The target is a homing endonuclease LAGLIDADG domain-containing protein from the Parcubacteria group.

Target sequence: MSAKQWNLAGTKATRLLQIISNKELALFGAALYWAEGSKRDFNFSNTDPAMITVFLKILRKIFNVQNDNIKISIRIYENLNQKACLRFWSKTTGIKLGRNTSINILRGSKYGKLQYGMCRIRVKRGGMLLKEFHAINKRISELI

Starting antibody Fv, numbered sequentially along each chain: VH: EVQLVESGGGLVQPGGSLRLSCAASEFTISDYEMSWVRQAPGKGLEWVSVISTSDLTDYADSVKGRFTISRDSSKNTLYLQMNSLRAEDTAVYYCAREKPPVTFAYWGQGTLVTVSS VL: DIQMTQPPSPLFASVGDRVTITCRASQSVKGYLAWYQQKPGKAPKLLIYKASSLQSGVPSRFSGSGSETEFTLTISSLQPDDFATYYCQQGYDKFDTFGQGTKVEIK

Backbone model:
């Protein structure tokens, strides 16, 4: 895509979204969960730090989830430095990660190019939040 | 050029407290991962604590709950608050600047802490 | 915790000798290994990082090799300035772990 097409897309996006409402954020969070979340328990995972940042902002702002109730774990390939990955995701999430943080190590991957691996978000007693997201997504399906 | 100067060591009784300081020059302390590493007399090196560029901290099990690492960017100084000191905390304490990933390229000359009755 | 073991110390050598110091990790450290030199009354000095990369300002007679669990520091021709204690350090996992050190003494 040429530089002109990127600039045009950016101009169109700015015109479309000058501000974003709480309803729009709630819908965006539910859509993200539909794509990346687990069905049985509240569990959202992604390798993209921007997506993790946006999703957490939505949880905190729209759904009033407190940091003490957010549980972070990571999944990384064995060639990655564990401490560096913990430091990266701590900064991204604003949640202290360290010795007590669960790390899932993947063996034998040539795709350890994912510089900091994958971040997994769980919420303590997240059952109601899970139901809210499922209900929003189900309602969208019914309306269209 | 890069210098780290520790101070605040001394003789203290068991159960006492000390605060160590590490003054940094020729670099901004908040831009780097900073650690404390100690060495008991006649013994090897032991990592003690780290503070990240985002002020996230971690500690060795032997000091967790008793020691607190911090820094003051306005003074370009790293601190180690040591409470409930024990005889086994007797050591030279070094401040060190990390070179990614997790190596110690620059060290101060150390400050001696002696915990004795 | 990953344990870092250096074979028995001291190691006796003469000026001009080729000196090899070994370091064993209890688990793979994936090449996140550093070597330090320390002289009495002085702070440690970084020599080698990432198993084999020479730190700026360190003489080329120092080299590092190895992978996974077995690492070596080699001094190709020992100089009088090289009588010191040498530590390995792993930085792979959640913890920083040093070996107990190997002292190189004059024979």
């Amino acid at each position: 895509m040429s530089a002109k097409q990127w600039n045009l897309a950016g101009t169109k996006a700015t015109r479309l979204l000058q501000i974003i409402s709480n309803k729009e954020l709630a819908l965006f969070g539910a859509a993200l969960y539909w794509a990346e979340g687990s069905k049985r328990d509240f569990n959202f995972s992604n390798t993209d730090p921007a997506m993790i940042t946006v999703f957490l902002k939505i949880l905190r702002k729209i759904f009033n989830v407190q940091n003490d109730n957010i549980k972070i774990s990571i999944r990384i390939y064995e060639n990655l430095n564990q401490k560096a990955c913990l430091r990266f995701w701590s900064k991204t999430t604003g949640i202290k990660l360290g010795r007590n943080t669960s790390i899932n190590i993947l063996r034998g991957s040539k795709y350890g190019k994912l510089q900091y691996g994958m971040c997994r978000i769980r919420v303590k007693r997240g059952g109601m939040l899970l139901k809210e997201f499922h209900a929003i997504n189900k309602r969208i399906s019914e309306l269209i | 050029e890069v210098q780290l100067v520790e101070s605040g060591g001394g003789l203290v009784q068991p159960g006492g407290s000390l605060r160590l300081s590490c003054a940094a020059s020729e670099f901004t302390i908040s831009d780097y991962e900073m650690s404390w590493v100690r060495q008991a007399p006649g013994k090897g090196l032991e990592w003690v604590s780290v503070i990240s560029t985002s002020d996230l901290t971690d500690y060795a099990d032997s000091v967790k709950g008793r020691f607190t690492i911090s820094r003051d960017s306005s003074k370009n100084t790293l601190y180690l608050q040591m409470n409930s000191l024990r005889a086994e905390d007797t050591a030279v304490y070094y401040c060190a600047r990390e070179k990614p990933p997790v190596t110690f390229a620059y060290w101060g000359q150390g400050t001696l802490v002696t915990v004795s009755s | 915790d990953i344990q870092m073991t250096q074979p028995p110390s001291p190691l006796f050598a003469s000026v001009g000798d080729r000196v090899t110091i070994t370091c064993r990790a209890s688990q793979s450290v994936k090449g996140y290994l550093a070597w330090y030199q320390q002289k009495p009354g002085k702070a440690p000095k970084l020599l080698i990082y990432k198993a084999s990369s020479l730190q700026s300002g360190v003489p080329s007679r120092f080299s590092g090799s190895g992978s996974e669990t077995e690492f070596t520091l080699t001094i190709s021709s020992l100089q009088p300035d090289d009588f010191a204690t040498y530590y390995c350090q792993q930085g792979y996992d959640k913890f920083d772990t040093f070996g107990q050190g190997t002292k190189v003494e004059i024979k």

All structures and effects on binding are computed estimates, and none has been tested experimentally.

## Trial 1: L56F and D93Y

Heavy-chain L56F and light-chain D93Y are evaluated together, and the result is predicted to bind more loosely than the starting design, which remains the running best. Heavy-chain L56, in CDR-H2, rests against target S90 and K96, while light-chain D93, in CDR-L3, only grazes target Q82 and K83. The variant cannot be placed reliably, so contacts offer no explanation.

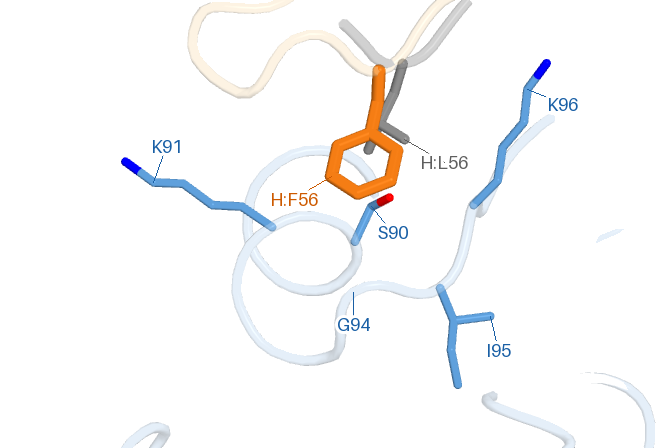
Heavy-chain L56F near target S90, K91 and G94 to K96, with the old side chain gray, the new one orange and target residues blue. Throughout, dashed lines are the polar contacts of just the one model drawn; the text goes by what most predictions agree on, which may be fewer bonds.

## Trial 2: Y92W and D96L

Predicted affinity after light-chain Y92W and D96L stands below that of the running best. In CDR-L3, Y92 hydrogen-bonds to the backbone of target E78, and D96 forms a salt bridge with target K83. The variant's position is uncertain, but losing the tyrosine hydroxyl or the aspartate charge could be responsible.

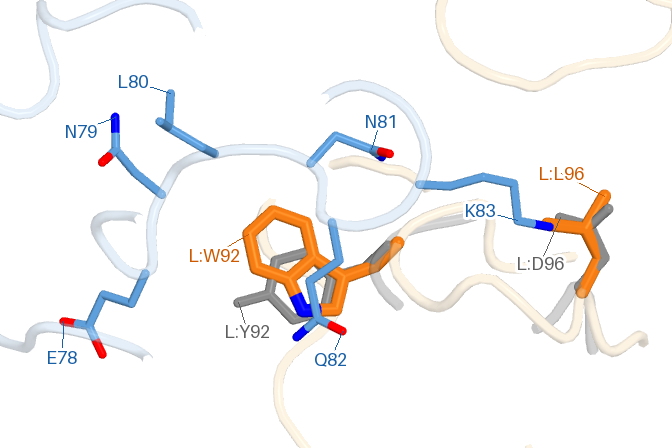
Light-chain Y92W and D96L, overlaid on the earlier pose, beside target E78 to K83.

## Trial 3: D58W and Y32W

Judged against the running best, heavy-chain D58W with light-chain Y32W confers greatly improved predicted binding, and both are carried forward. Heavy-chain D58 lies against target R99, whereas W58 spreads across target R87, S90 and K96 and hydrogen-bonds to the L97 backbone. A broad indole suits the long aliphatic stems of arginine and lysine. Light-chain W32, in CDR-L1, keeps the tyrosine's contact with target N81 but lacks its bond to the N79 backbone. Light-chain D1 also gains a salt bridge with target R99. The new contacts point toward W58, although neither substitution is tested alone.

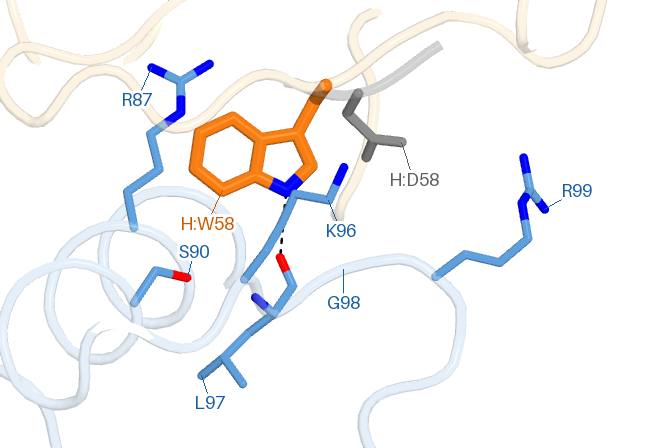
Heavy-chain D58W among target R87, S90 and K96 to R99.

## Trial 4: S54Q and Y92L

With heavy-chain S54Q and light-chain Y92L, the model is a much looser binder than the running best. Heavy-chain S54 touches target K91. Light-chain Y92 now lies along target N81 and Q82 and hydrogen-bonds to Q82 and the E78 backbone. Leucine has no polar group for such bonds, but without a dependable model of the complex the cause stays open.

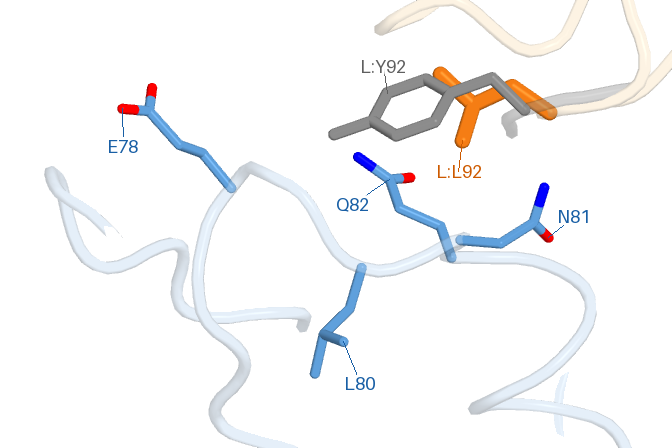
Light-chain Y92L, overlaid on the earlier pose, near target E78, L80, N81 and Q82.

## Trial 5: K94N and D96S

Computed affinity after light-chain K94N and D96S falls far below that of the running best. K94 reaches target L86, G98, R99 and I103 and hydrogen-bonds to the backbone of G98, R99 and T101, while the shorter N94 merely brushes the surface. S96 reduces the salt bridge with target K83 to a hydrogen bond, and light-chain Y92 loses its bond to target E78. Lost reach and lost charge may both contribute.

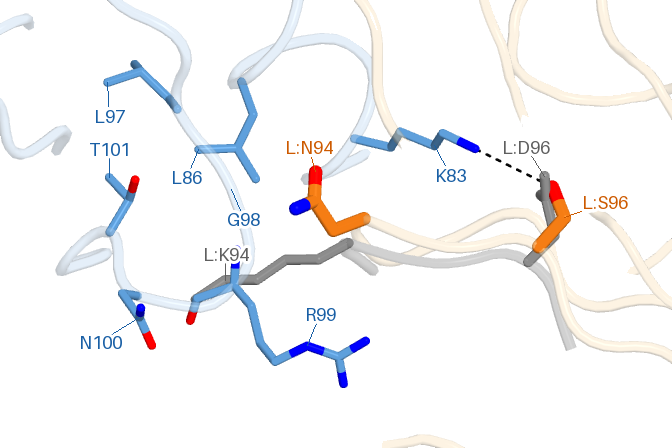
Light-chain K94N and D96S near target K83, L86 and L97 to T101.

## Trial 6: W58D and E98D

Against the running best, heavy-chain W58D with E98D confers sharply diminished predicted binding. The first removes the indole covering target R87, S90 and K96. The second shortens the CDR-H3 side chain that forms a salt bridge with target R87. No trustworthy pose emerges, though weakening two partners of the same arginine is a plausible cause.

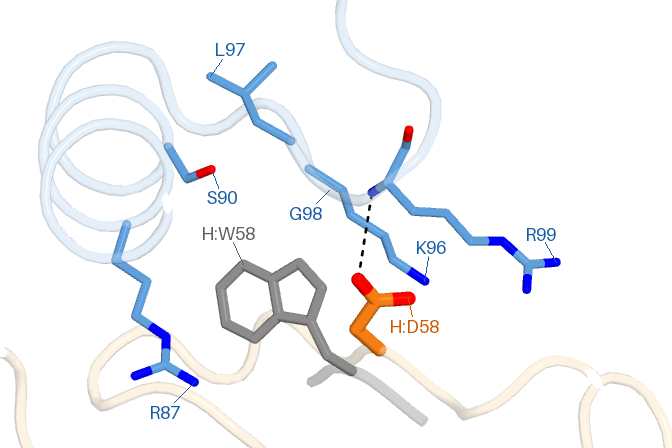
Heavy-chain W58D beside target R87, S90 and K96 to R99.

## Trial 7: T57D, K30Y and D96L

Heavy-chain T57D is evaluated with light-chain K30Y and D96L, and the result is expected to bind far more loosely than the running best. Heavy-chain D57 keeps its backbone hydrogen bond to target K96 and adds a salt bridge there. Light-chain Y30 exchanges a salt bridge with target E78 for a hydrogen bond and contact with N79. Light-chain L96 touches target K83 but cannot balance its charge. The new ion pair apparently fails to repay the losses.

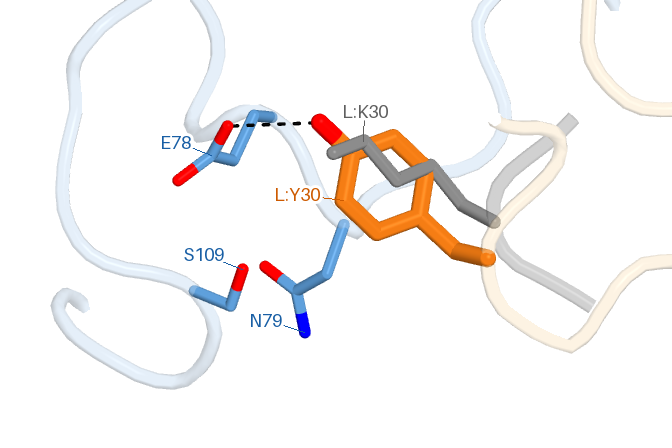
Light-chain K30Y near target E78, N79 and S109.

## Trial 8: L56F, G91N and D93Y

Predicted affinity after heavy-chain L56F with light-chain G91N and D93Y stands above that of the running best, and all three are retained. Heavy-chain L56 now touches only target S90, whereas the larger F56 also covers G94, I95 and K96. Light-chain Y93 settles against target Q82, which the aspartate scarcely reaches, and N91 preserves the backbone bond to target N81. Broader packing may explain the gain. Since L56F and D93Y fare worse in trial 1, their value seems to depend on the added tryptophans, on N91, or on both.

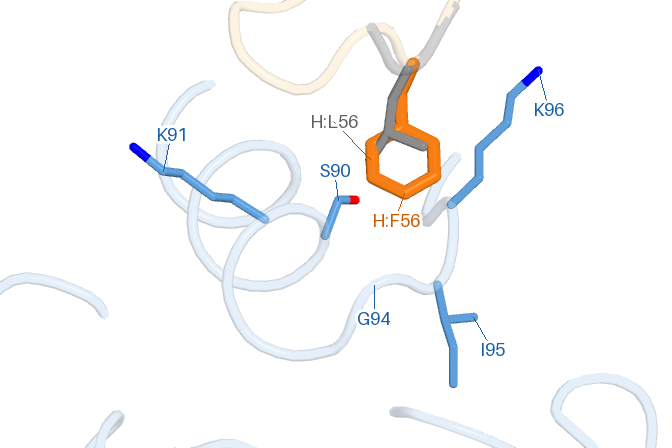
Heavy-chain L56F beside target S90, K91 and G94 to K96.

## Trial 9: K30N and K94L

Compared with the running best, light-chain K30N with K94L confers improved predicted binding, and both are carried forward. N30 replaces the salt bridge to target E78 with a hydrogen bond to its backbone. K94 by now contacts just target L86 and G98, and L94 does the same. Leucine may fill this nonpolar site without the cost of sequestering a charge, which would also fit the poor showing of the short, polar asparagine in trial 5.

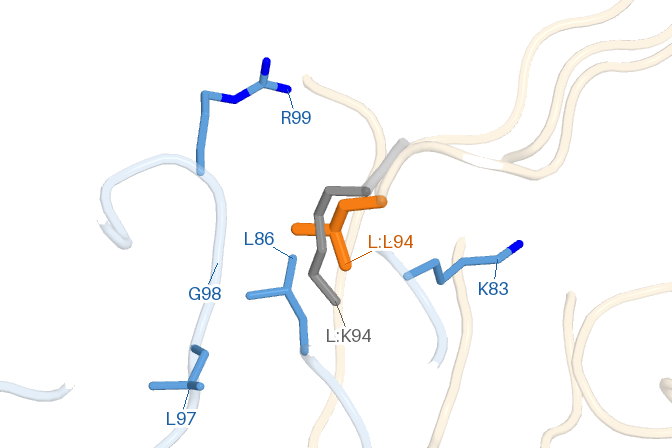
Light-chain K94L near target K83, L86 and L97 to R99.

## Trial 10: E33D and Y92N

The variant with heavy-chain E33D and light-chain Y92N is predicted to bind about as tightly as the running best, and is not adopted. Heavy-chain D33, in CDR-H1, keeps contact with target R87 and adds a salt bridge. Light-chain N92 gives up the ring packing and the bond to target E78, but retains the main-chain bonds to Q82 and K83 and itself bonds to the Q82 backbone. Gains and losses may cancel.

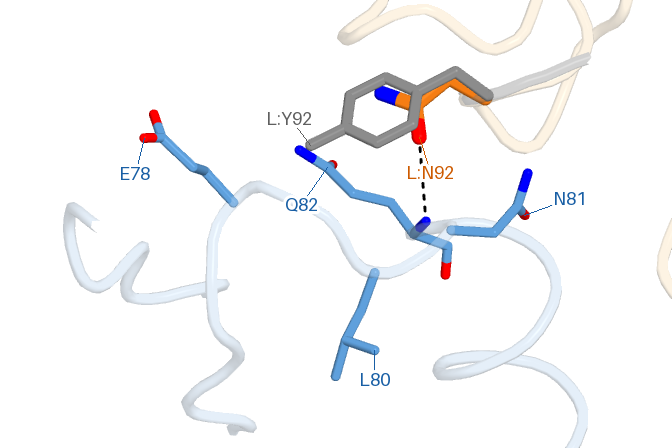
Light-chain Y92N beside target E78, L80, N81 and Q82.

## Trial 11: T53W and D96G

Modelled affinity after heavy-chain T53W and light-chain D96G lies far below that of the running best. Heavy-chain W53 leans on target K91, which the threonine only skims. Light-chain G96 loses the salt bridge to target K83, although heavy-chain E98 now pairs with that lysine. Light-chain W32 also loses a bond to the target N79 backbone that is present in the running best. Removing D96 is the likelier cause, as every variant lacking it fares worse.

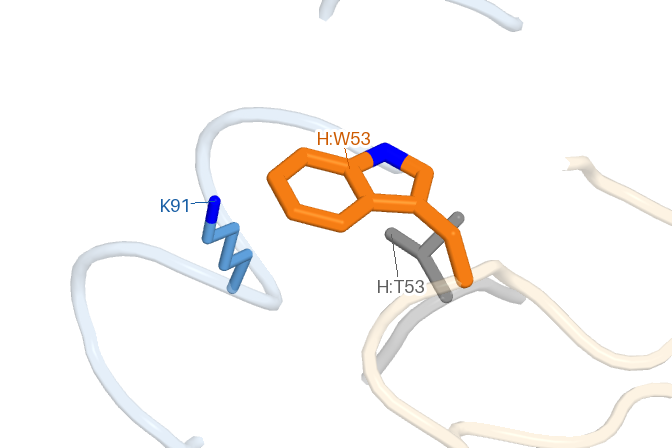
Heavy-chain T53W beside target K91.

## Trial 12: W32F and Y92P

Judged against the running best, light-chain W32F with Y92P confers diminished predicted binding. F32 touches target L80 and N81 but has no ring NH to offer the N79 backbone. P92 retains only the main-chain bonds to target Q82 and K83, and heavy-chain V102 loses contact with target N81. The exposed backbone of this target loop seems to favor side chains that can donate hydrogen bonds.

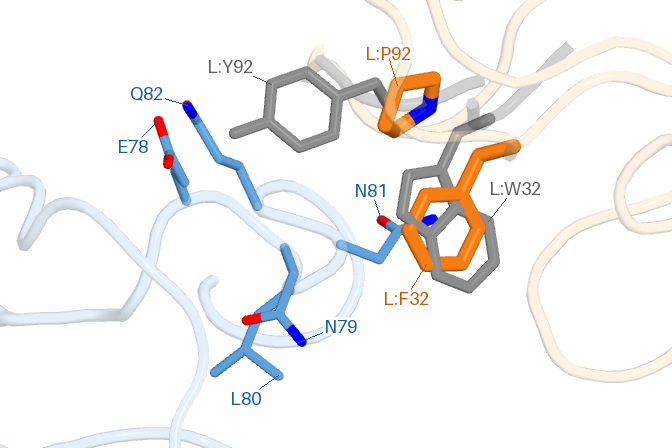
Light-chain Y92P and W32F along target E78 to Q82.

## Trial 13: S54N and T57R

Heavy-chain S54N and T57R yield a binder computed to be about as tight as the running best, which stays in place. N54 meets target K91 as the serine does, and R57 keeps the bond to target K96. Because that bond comes from the main chain, the side chain may matter little. Heavy-chain W58 regains contact with target S90, without evident benefit.

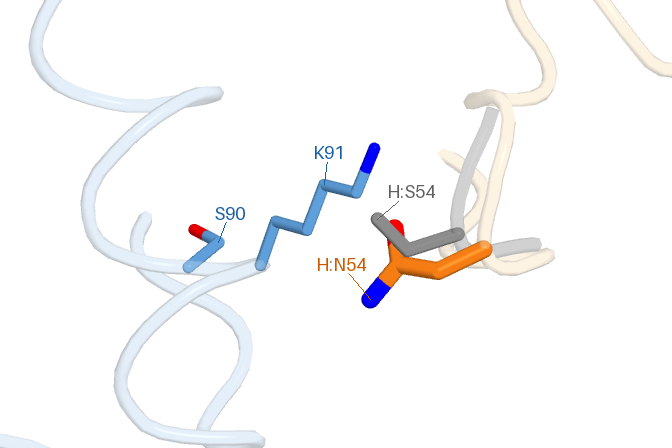
Heavy-chain S54N near target S90 and K91.

## Trial 14: E33D and P101F

Predicted affinity after heavy-chain E33D and P101F stands roughly level with that of the running best, so neither is kept. D33 again forms a salt bridge with target R87. In CDR-H3, P101 grazes target A84 and R87, and F101 only grazes N81, so the ring adds little. Heavy-chain E98 gains a salt bridge with target K83 while V102 loses its contacts with N81 and K83, perhaps an even exchange.

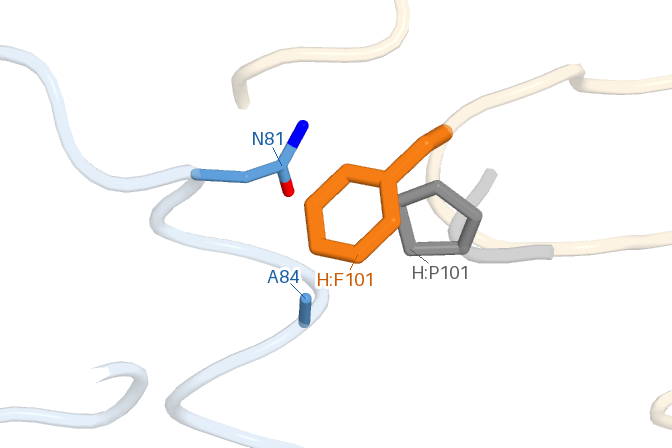
Heavy-chain P101F near target N81 and A84.

## Trial 15: W58D and Y93N

Relative to the running best, heavy-chain W58D with light-chain Y93N confers greatly diminished predicted binding. Heavy-chain D58 forms salt bridges with target R87 and K96 but forfeits the indole's packing and its bond to the L97 backbone. Heavy-chain E98 switches from target R87 to K83, and light-chain N93 loses the tyrosine's firm contact with target Q82. Exposed ion pairs appear to be poor substitutes for aromatic packing here.

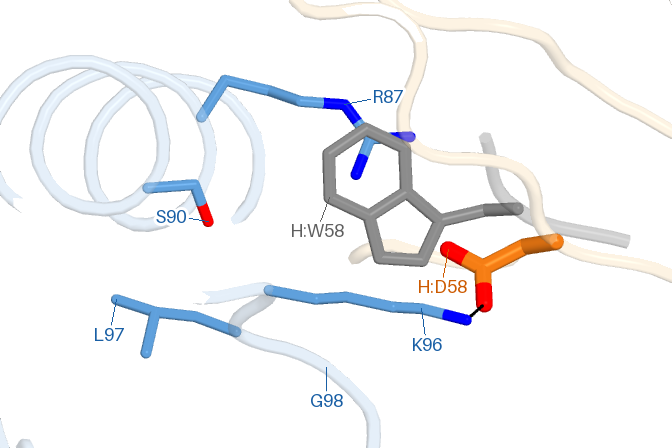
Heavy-chain W58D among target R87, S90 and K96 to G98.

## What the target asks of a binder

The overall best design comes from trial 9 and is predicted to bind far better than the start, with a confidently modelled interface. It carries heavy-chain L56F and D58W and light-chain K30N, Y32W, G91N, D93Y and K94L.

Final sequence: VH: EVQLVESGGGLVQPGGSLRLSCAASEFTISDYEMSWVRQAPGKGLEWVSVISTSDFTWYADSVKGRFTISRDSSKNTLYLQMNSLRAEDTAVYYCAREKPPVTFAYWGQGTLVTVSS VL: DIQMTQPPSPLFASVGDRVTITCRASQSVNGWLAWYQQKPGKAPKLLIYKASSLQSGVPSRFSGSGSETEFTLTISSLQPDDFATYYCQQNYYLFDTFGQGTKVEIK

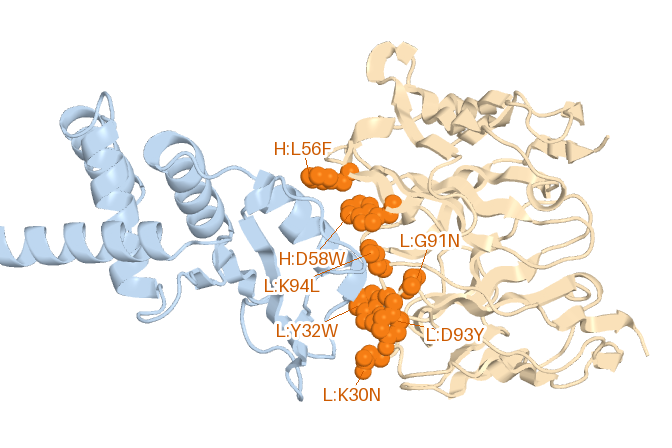
The whole final complex, with the target pale blue, the binder pale orange and side chains that differ from the start as orange spheres.

Because substitutions are always combined, preferences at single positions are inferences. The predictions favor aromatics over the target surface from R87 to L97, with tryptophan at heavy-chain 58 and phenylalanine at 56 alongside it. Along target E78 to Q82, they favor hydrogen-bond donors at light-chain 30, 32 and 92, namely asparagine, tryptophan and tyrosine, and a ring at 93 against Q82. Leucine at light-chain 94 suits target L86 and G98.

Acidic residues remain useful at particular sites: light-chain D96 against target K83, heavy-chain E98 against R87, and heavy-chain D61 and light-chain D1 against R99. Heavy-chain 33, 54, 57 and 101 tolerate some changes without predicted gain. The predictions disfavor removing the charge at light-chain 96, placing tryptophan, leucine or proline at light-chain 92, shortening light-chain 94 to asparagine, and trading heavy-chain W58 for aspartate, even when it makes new salt bridges.